A minibinder against a bacterial SnoaL-like domain-containing protein

Target sequence: MSTAATDEAAVRELHRGFIDANKVGDVAFLKAHMVPGDKLIWDNLNKSVYIGLDHICRLWEYLRYVSGGVPAQVEVWDEQVHVVGDLAWVHAMMRFQADFGPVGKVDMPSRETEIWQRIDGEWKMVHFHCSIHEPEGAEGGL

Starting binder, 86 residues: EKITIFSLARKLAEEFLEDEEDKKKAREALDMSDEDAFEALAEVIASQKKKGNHMFNDRKFLDNLRKKNQFPKDSEVYKKAMEILK

Co-folded model of the target and the binder:
């Protein structure tokens, strides 16, 4: 049975799984839950736009490599999930912190938006957007 | 698990690059001196940046890699790499 409340809970669970996957570069999560092919549009924190699931999977593999497999710390707050029929969007405040060992550390407060679409009975992410949020006095160094 | 000039070049060629031109350049770096390989990596990163791909964290990442390989900031190899990324 699919209702707005049931759909909201499902998307919230996927959003949480996405955040957990992002901590460790879990490419299997991306392959399972992102729309395949070039419909996926990903506006990344590093100011790049990645078009397509294969491209973002390469990014996550690269990030996992440079981090030496050390998980990132990802904090999220003020999470909002909205569902209208077969479309949903998530907004959250995020803080991404990663230690790349001798390569360096990253601490990036940001805002993120996820757009999910129910495709063939399954929710798939079709869009990710992340932008730097640097409140006055915040660490960022960018 | 340490990232070196050569381990990065290998990973770029094998896993992270899509286009054959930049893959070939990264593979060629594996047979170069430390200094020449560092320059070759800068050229690959600059080429990717020109194509709109910024995943390799160009200047900051190379500066940290330079420090690990003990190239002085005033070395000709570092100056050339930074000019390439300009």
């Amino acid at each position: 049975m699919s209702t707005a409340a049931t759909d909201e809970a499902a998307v919230r669970e996927l959003h949480r799984g996405f955040i957990d996957a992002n901590k460790v570069g879990d490419v299997a999560f991306l392959k399972a839950h992102m729309v395949p092919g070039d419909k996926l549009i990903w506006d990344n924190l590093n100011k790049s736009v990645y078009i397509g699931l294969d491209h973002i999977c390469r990014l996550w593999e690269y990030l996992r490599y440079v981090s030496g497999g050390v998980p990132a710390q990802v904090e999220v707050w003020d999470e909002q999930v909205h569902v209208v029929g077969d479309l949903a969007w998530v907004h959250a405040m995020m803080r991404f912190q990663a230690d790349f060992g001798p390569v360096g550390k990253v601490d990036m407060p940001s805002r993120e938006t996820e757009i999910w679409q129910r495709i063939d009975g399954e929710w798939k992410m079709v869009h990710f957007h992340c932008s730097i949020h640097e409140p006055e006095g915040a660490e960022g160094g960018l | 698990e340490k990232i070196t000039i050569f381990s990065l070049a290998r990973k770029l060629a094998e896993e992270f690059l899509e286009d054959e031109e930049d893959k070939k350049k990264a593979r060629e770096a594996l047979d170069m001196s430390d200094e020449d390989a560092f320059e070759a990596l800068a050229e690959v990163i600059a080429s990717q940046k020109k194509k709109g791909n910024h995943m390799f964290n160009d200047r900051k990442f190379l500066d940290n890699l330079r420090k690990k390989n003990q190239f002085p900031k005033d070395s000709e190899v570092y100056k050339k790499a930074m000019e390439i990324l300009k």

The site on this SnoaL-like protein combined a helical surface (H55, R58, E61, Y62, L63, Y65, V66) with strand and loop residues (N46, S48, Y50, F100, P102, V103, V106). The binder met it mainly through helix 1, helix 4 and the loop preceding helix 4. Below, target residues are labelled as such, and all others belong to the binder. All structures and effects on binding were computed estimates, presumably reasonable but not measured.

1. Mutations K11F and F61L sent predicted affinity sharply up, and this variant became the current lead. In helix 1, K11 had rested on target Y65, whereas F11 reached both target Y62 and Y65, plausibly because a phenyl ring suits a pair of tyrosines. In helix 4, L61 kept target V103 and exchanged target V66 for Y62 and P102. The binder also shifted on the site, and neither mutation could be credited alone.

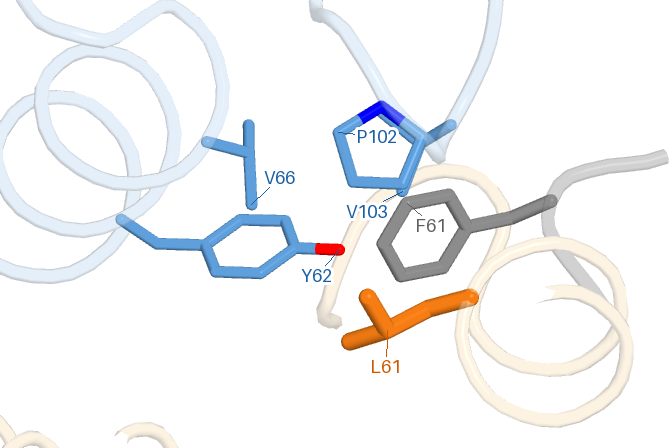
F61L beside target Y62, V66, P102 and V103, with the old side chain gray, the new one orange and target residues blue. Only one of the repeated predictions is pictured each time, with dashes for its possible hydrogen bonds; the text counts only contacts that most of the models share.

2. With H54L, M55S and A81V, predicted binding came out far weaker than for the current lead. The binder could no longer be placed reliably. Loop residues H54 and M55 had covered target S48, Y50 and Y62, making them likelier causes than A81 in helix 5, which had no lasting contact.

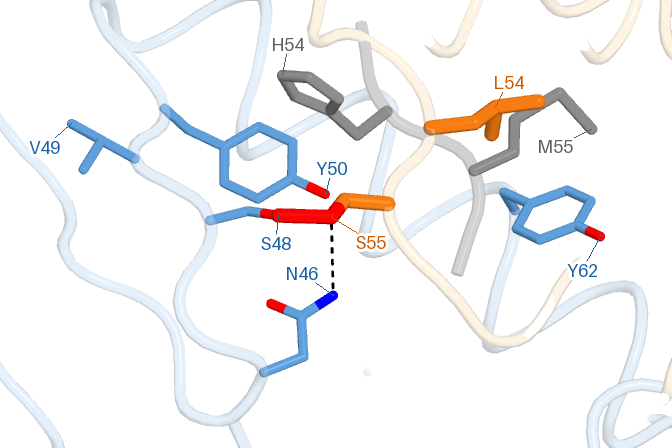
H54L and M55S beside target S48, Y50 and Y62.

3. Carrying F16I and H54N, the binder formed a weaker modelled interaction than the current lead. In helix 1, I16 kept target R58 but traded target Y62 for E61. N54 preserved the contacts with target Y50 and hydrogen-bonded to target S48, so the lost aromatic packing at position 16 seemed the likelier cost.

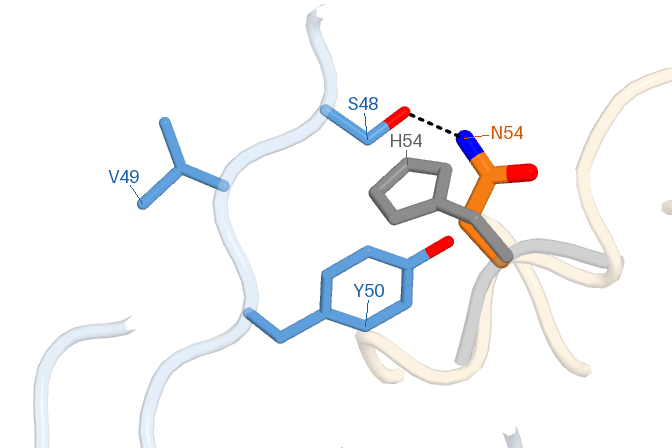
H54N beside target S48, V49 and Y50.

4. The computed effect of F11H was strongly unfavorable for binding. Histidine retained target Y65 but lost target Y62, and the backbone hydrogen bonds from L8 to target Y65 and from F56 to target Y62 disappeared. A smaller, more polar ring apparently could not span both tyrosines.

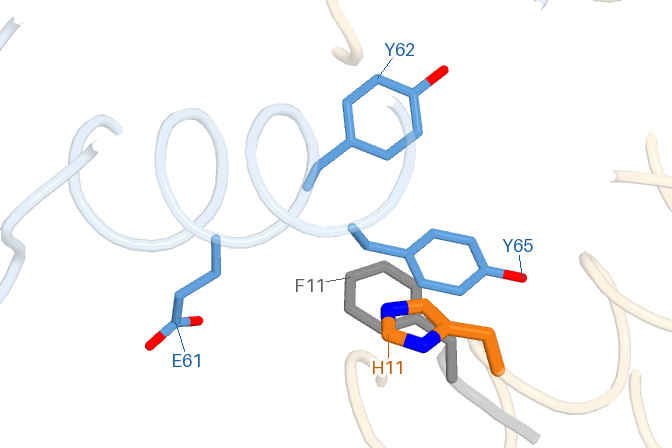
F11H beside target E61, Y62 and Y65.

5. Mutations E15Y, F16Y and L61M brought predicted affinity down. Position 15 in helix 1 still only grazed target E61, and Y16 and M61 kept their predecessors' partners. The backbone hydrogen bonds of L8 and F56 were again lost, but the contacts singled out no one mutation.

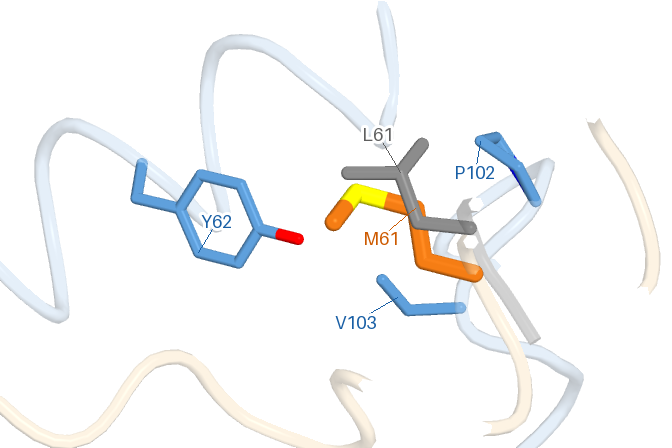
L61M beside target Y62, P102 and V103.

6. With F11V, modelled binding came out much weaker than for the current lead. Like histidine, valine touched target Y65 without reaching target Y62, and F16 moved off target R58. Hydrophobicity alone thus seemed insufficient at position 11 without the reach of phenylalanine.

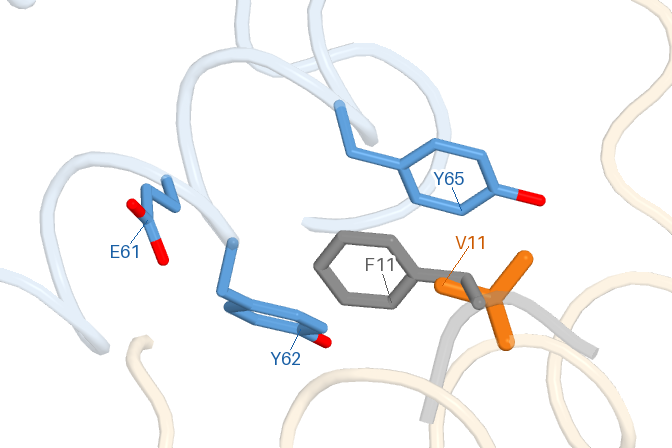
F11V beside target E61, Y62 and Y65.

7. Carrying E15Y, F16R and H54V, the binder was predicted to interact far more weakly than the current lead. No dependable binding geometry emerged. Arginine brought positive charge to a position that had lain against target R58, and valine removed the ring that met target S48 and Y50; either could have hurt.

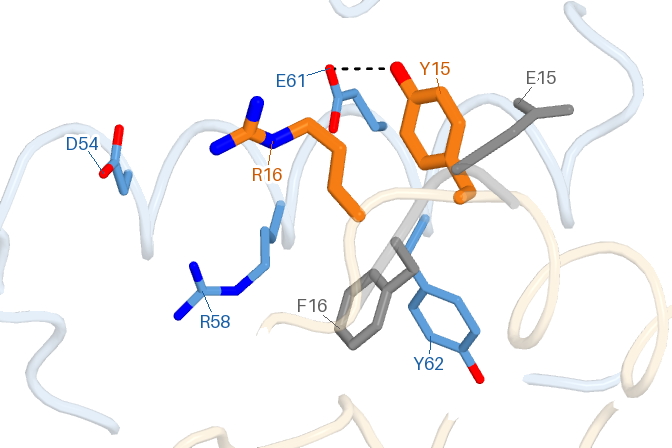
F16R and E15Y beside target D54, R58, E61 and Y62.

8. N57G was favorable for predicted binding and was carried forward. This loop asparagine had leaned on target V103 and hydrogen-bonded to its backbone, while glycine scarcely touched it. The contacts did not explain the gain; glycine's backbone freedom may have relaxed the loop beside F56.

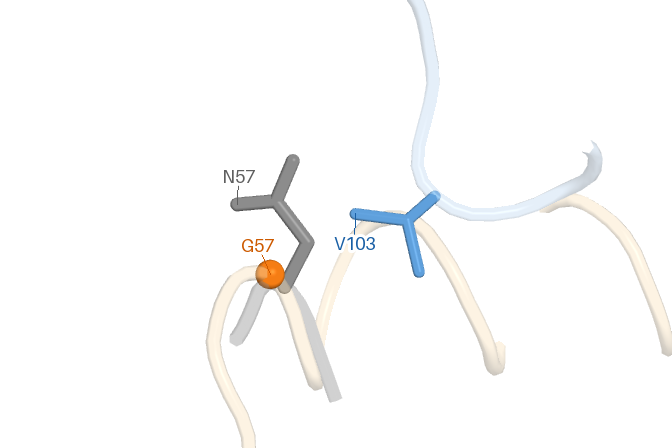
N57G beside target V103.

9. Mutations F16E, N53E and F56L drove predicted affinity steeply down. In the loop, F56 had nestled among target N46, L63, F100, V103 and V106, whereas L56 packed only against target N46 and L59. E16 still met target R58 and Y62, and loop residue E53 gained a salt bridge to target R58. Withdrawal from the largely hydrophobic pocket was a plausible cause, though not an isolated one.

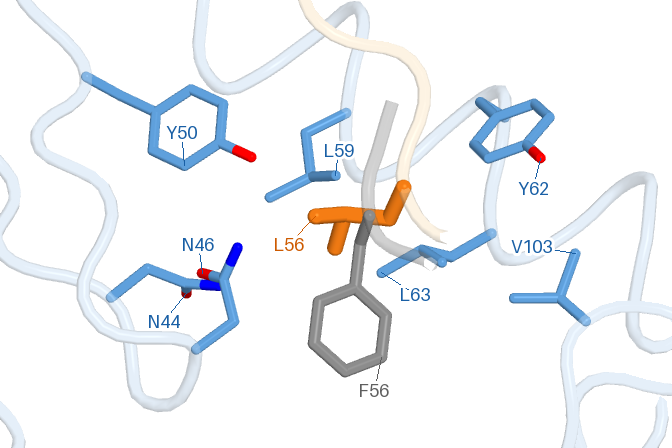
F56L among target N46, L59, Y62, L63 and V103.

10. With L17A, predicted binding came out stronger, giving a new lead. The loop leucine had made no persistent contact, and alanine merely brushed target R58. However, F16 gained a backbone hydrogen bond to target R58, and N64 bonded to the backbone of target P102, although N53 and L61 lost some packing. The benefit was probably indirect, through resettling of the chain.

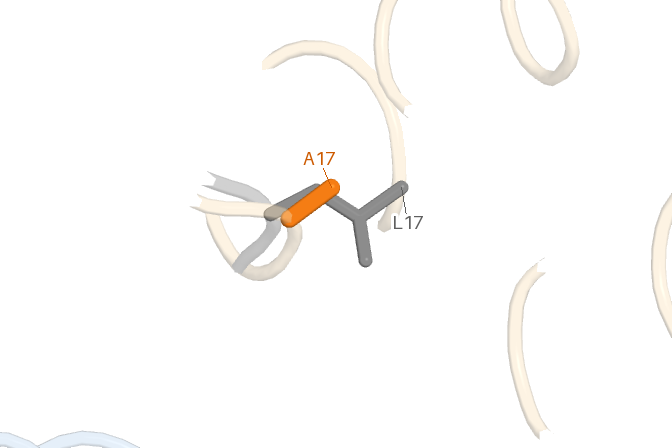
L17A, with no target residue near enough to draw.

11. Carrying M55L, the binder formed a modelled interaction that roughly matched that of the current lead, which was retained. Both side chains lay against target Y62, suggesting that either medium-sized hydrophobic residue could serve.

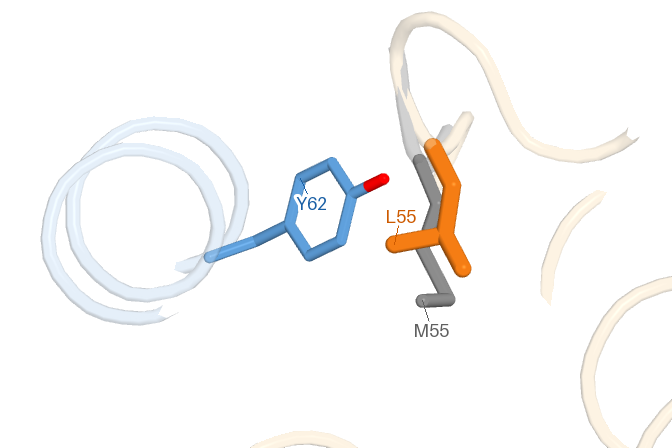
M55L beside target Y62.

12. L8F was about neutral for predicted binding and was not kept. This helix 1 position exchanged a backbone hydrogen bond to target Y65 for packing against target Y62 and Y65. Losses elsewhere, including the salt bridge from E18 to target R58, may have offset the added aromatic contact.

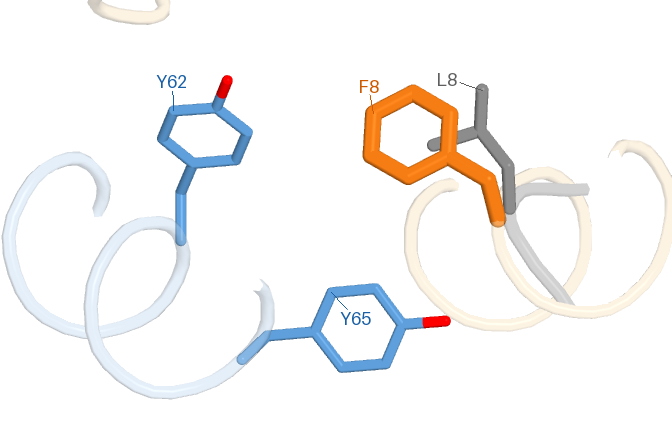
L8F beside target Y62 and Y65.

13. Mutations G52P and L61R lowered predicted affinity greatly, leaving the binder's placement uncertain. L61 had lain against target Y62 and P102, where a charge would presumably be costly to bury. Proline may also have strained the loop where G52 skirted target Y50 and H55.

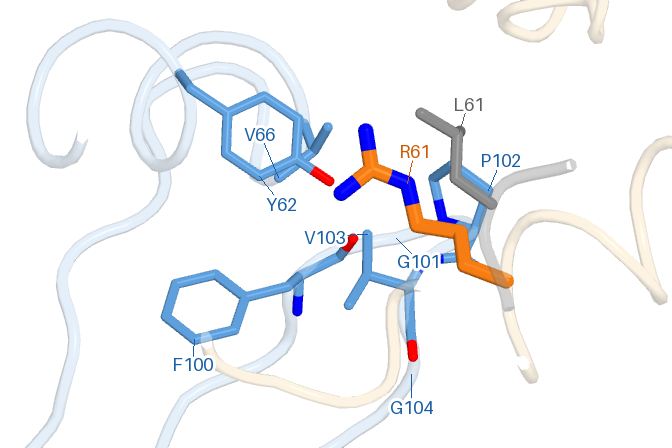
L61R laid onto the earlier design's pose, near target Y62, V66, P102 and V103.

14. With M55L, F56Q and Y78F, computed binding came out far weaker than for the current lead. The binder shifted, positions 55 and 56 lost stable contact, and the salt bridge from E18 to target R58 broke. Since M55L alone had been neutral and position 78 in helix 5 made no regular contact, suspicion fell on replacing the pocket-filling phenylalanine with polar glutamine.

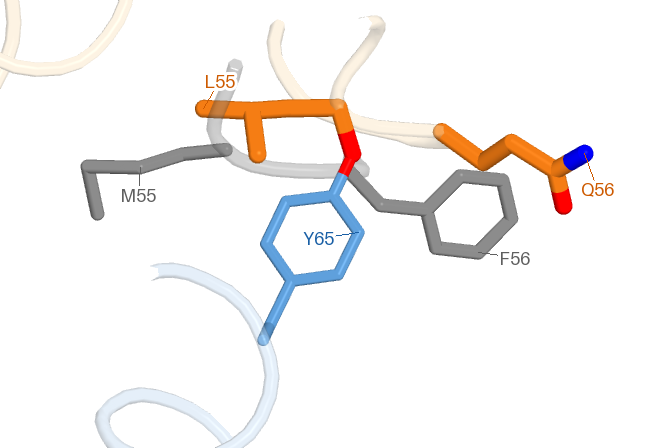
F56Q and M55L, with the old binder laid onto the new pose and target Y65 drawn.

15. Carrying K51F and K60R, the binder had a far weaker predicted interaction than the current lead, with no reliable placement. K51 in helix 3 had made a backbone hydrogen bond to target H55, and K60 in helix 4 had rested on target V103. These contacts did not reveal why the loss was so large.

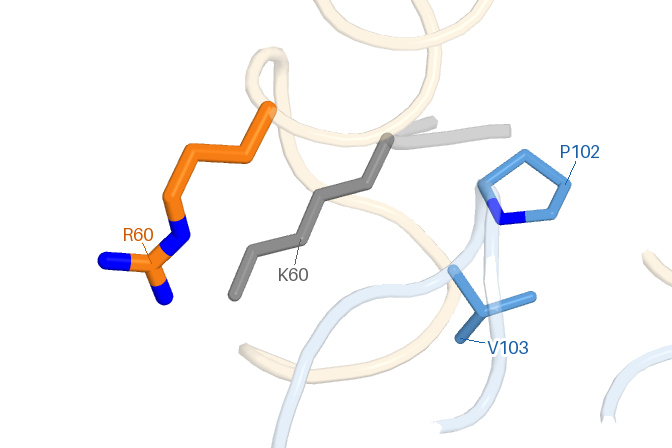
K60R beside target P102 and V103.

16. The modelled effect of G52A and L61Y was highly unfavorable for binding, and the complex became poorly defined. Tyrosine may have been too bulky for leucine's place against target Y62 and P102, or the loop may have needed glycine at position 52. As in variant 13, the two explanations could not be separated.

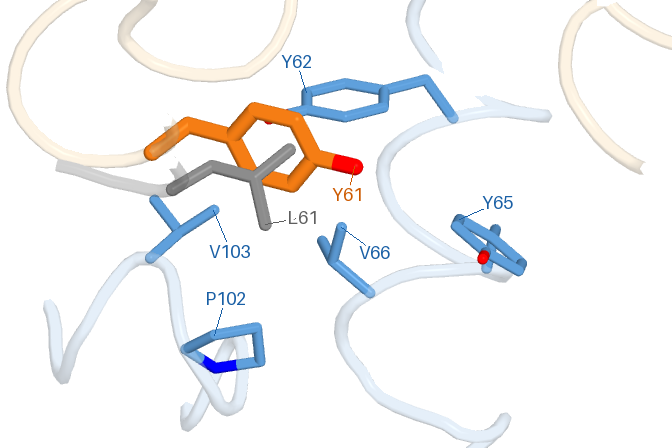
L61Y laid onto the earlier design's pose, near target Y62, Y65, V66, P102 and V103.

17. Mutations F16L and M55E sent predicted affinity far down. L16 still met target R58 and Y62, and E55 still met target Y62, so the contacts offered no explanation. Losing an aromatic face or pressing a carboxylate against the tyrosine ring could have made the same contacts less favorable.

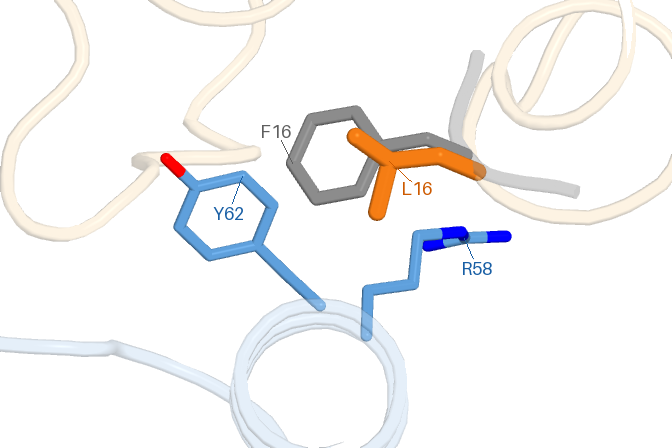
F16L beside target R58 and Y62.

18. With I3V, E15K and M55L, predicted binding came out stronger than for the current lead, and all three were kept. Near the amino terminus, V3 retained target Y65 and P102 but released target V66. K15 no longer grazed target E61 as glutamate had, perhaps relieving repulsion, while L55 stayed on target Y62. Elsewhere, E18 and N53 gained contacts with target H55, and L61 regained target V103. The gain could not be assigned to one mutation.

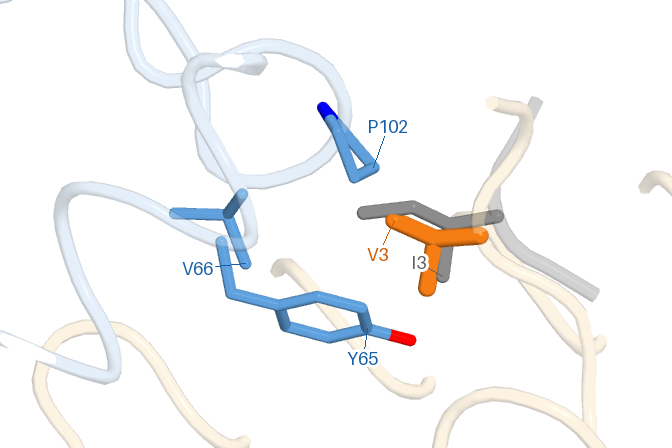
I3V beside target Y65, V66 and P102.

Variant 18 was the best design overall, combining I3V, K11F, E15K, L17A, M55L, N57G and F61L. Its interface was modelled with confidence, and its predicted binding was far stronger than at the start.

Final binder: EKVTIFSLARFLAEKFAEDEEDKKKAREALDMSDEDAFEALAEVIASQKKKGNHLFGDRKLLDNLRKKNQFPKDSEVYKKAMEILK

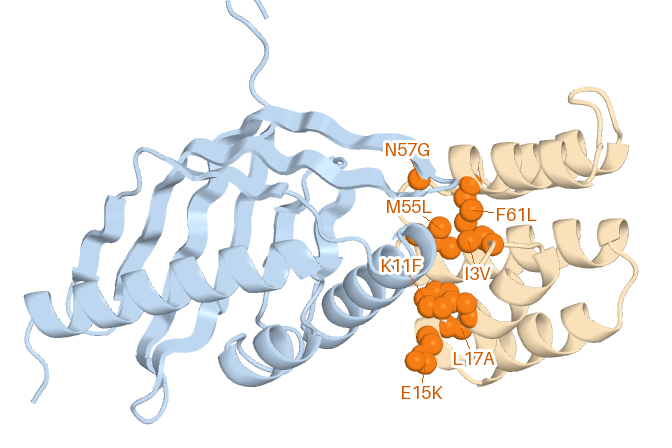
The final complex, with the target pale blue, the binder pale orange and side chains that differ from the start as orange spheres.

For this target, the predictions favored nonpolar cover over its Y62, Y65 and the neighboring pocket. The clearest preference was for phenylalanine at binder position 11, spanning both tyrosines. Combined mutations suggested, less directly, a need for F56 in the pocket by target L63, F100, V103 and V106, for F16 against target R58 and Y62, and for L61 against target Y62, P102 and V103. Leucine and methionine served about equally at position 55. Around this core, the best design kept H54 on target S48 and Y50 and acidic E18 paired with target R58, and it benefited from small loop residues at positions 17 and 57. The predictions disfavored smaller side chains at position 11, as well as variants that included a charge at 16, 55 or 61, or a replacement for F56 or G52.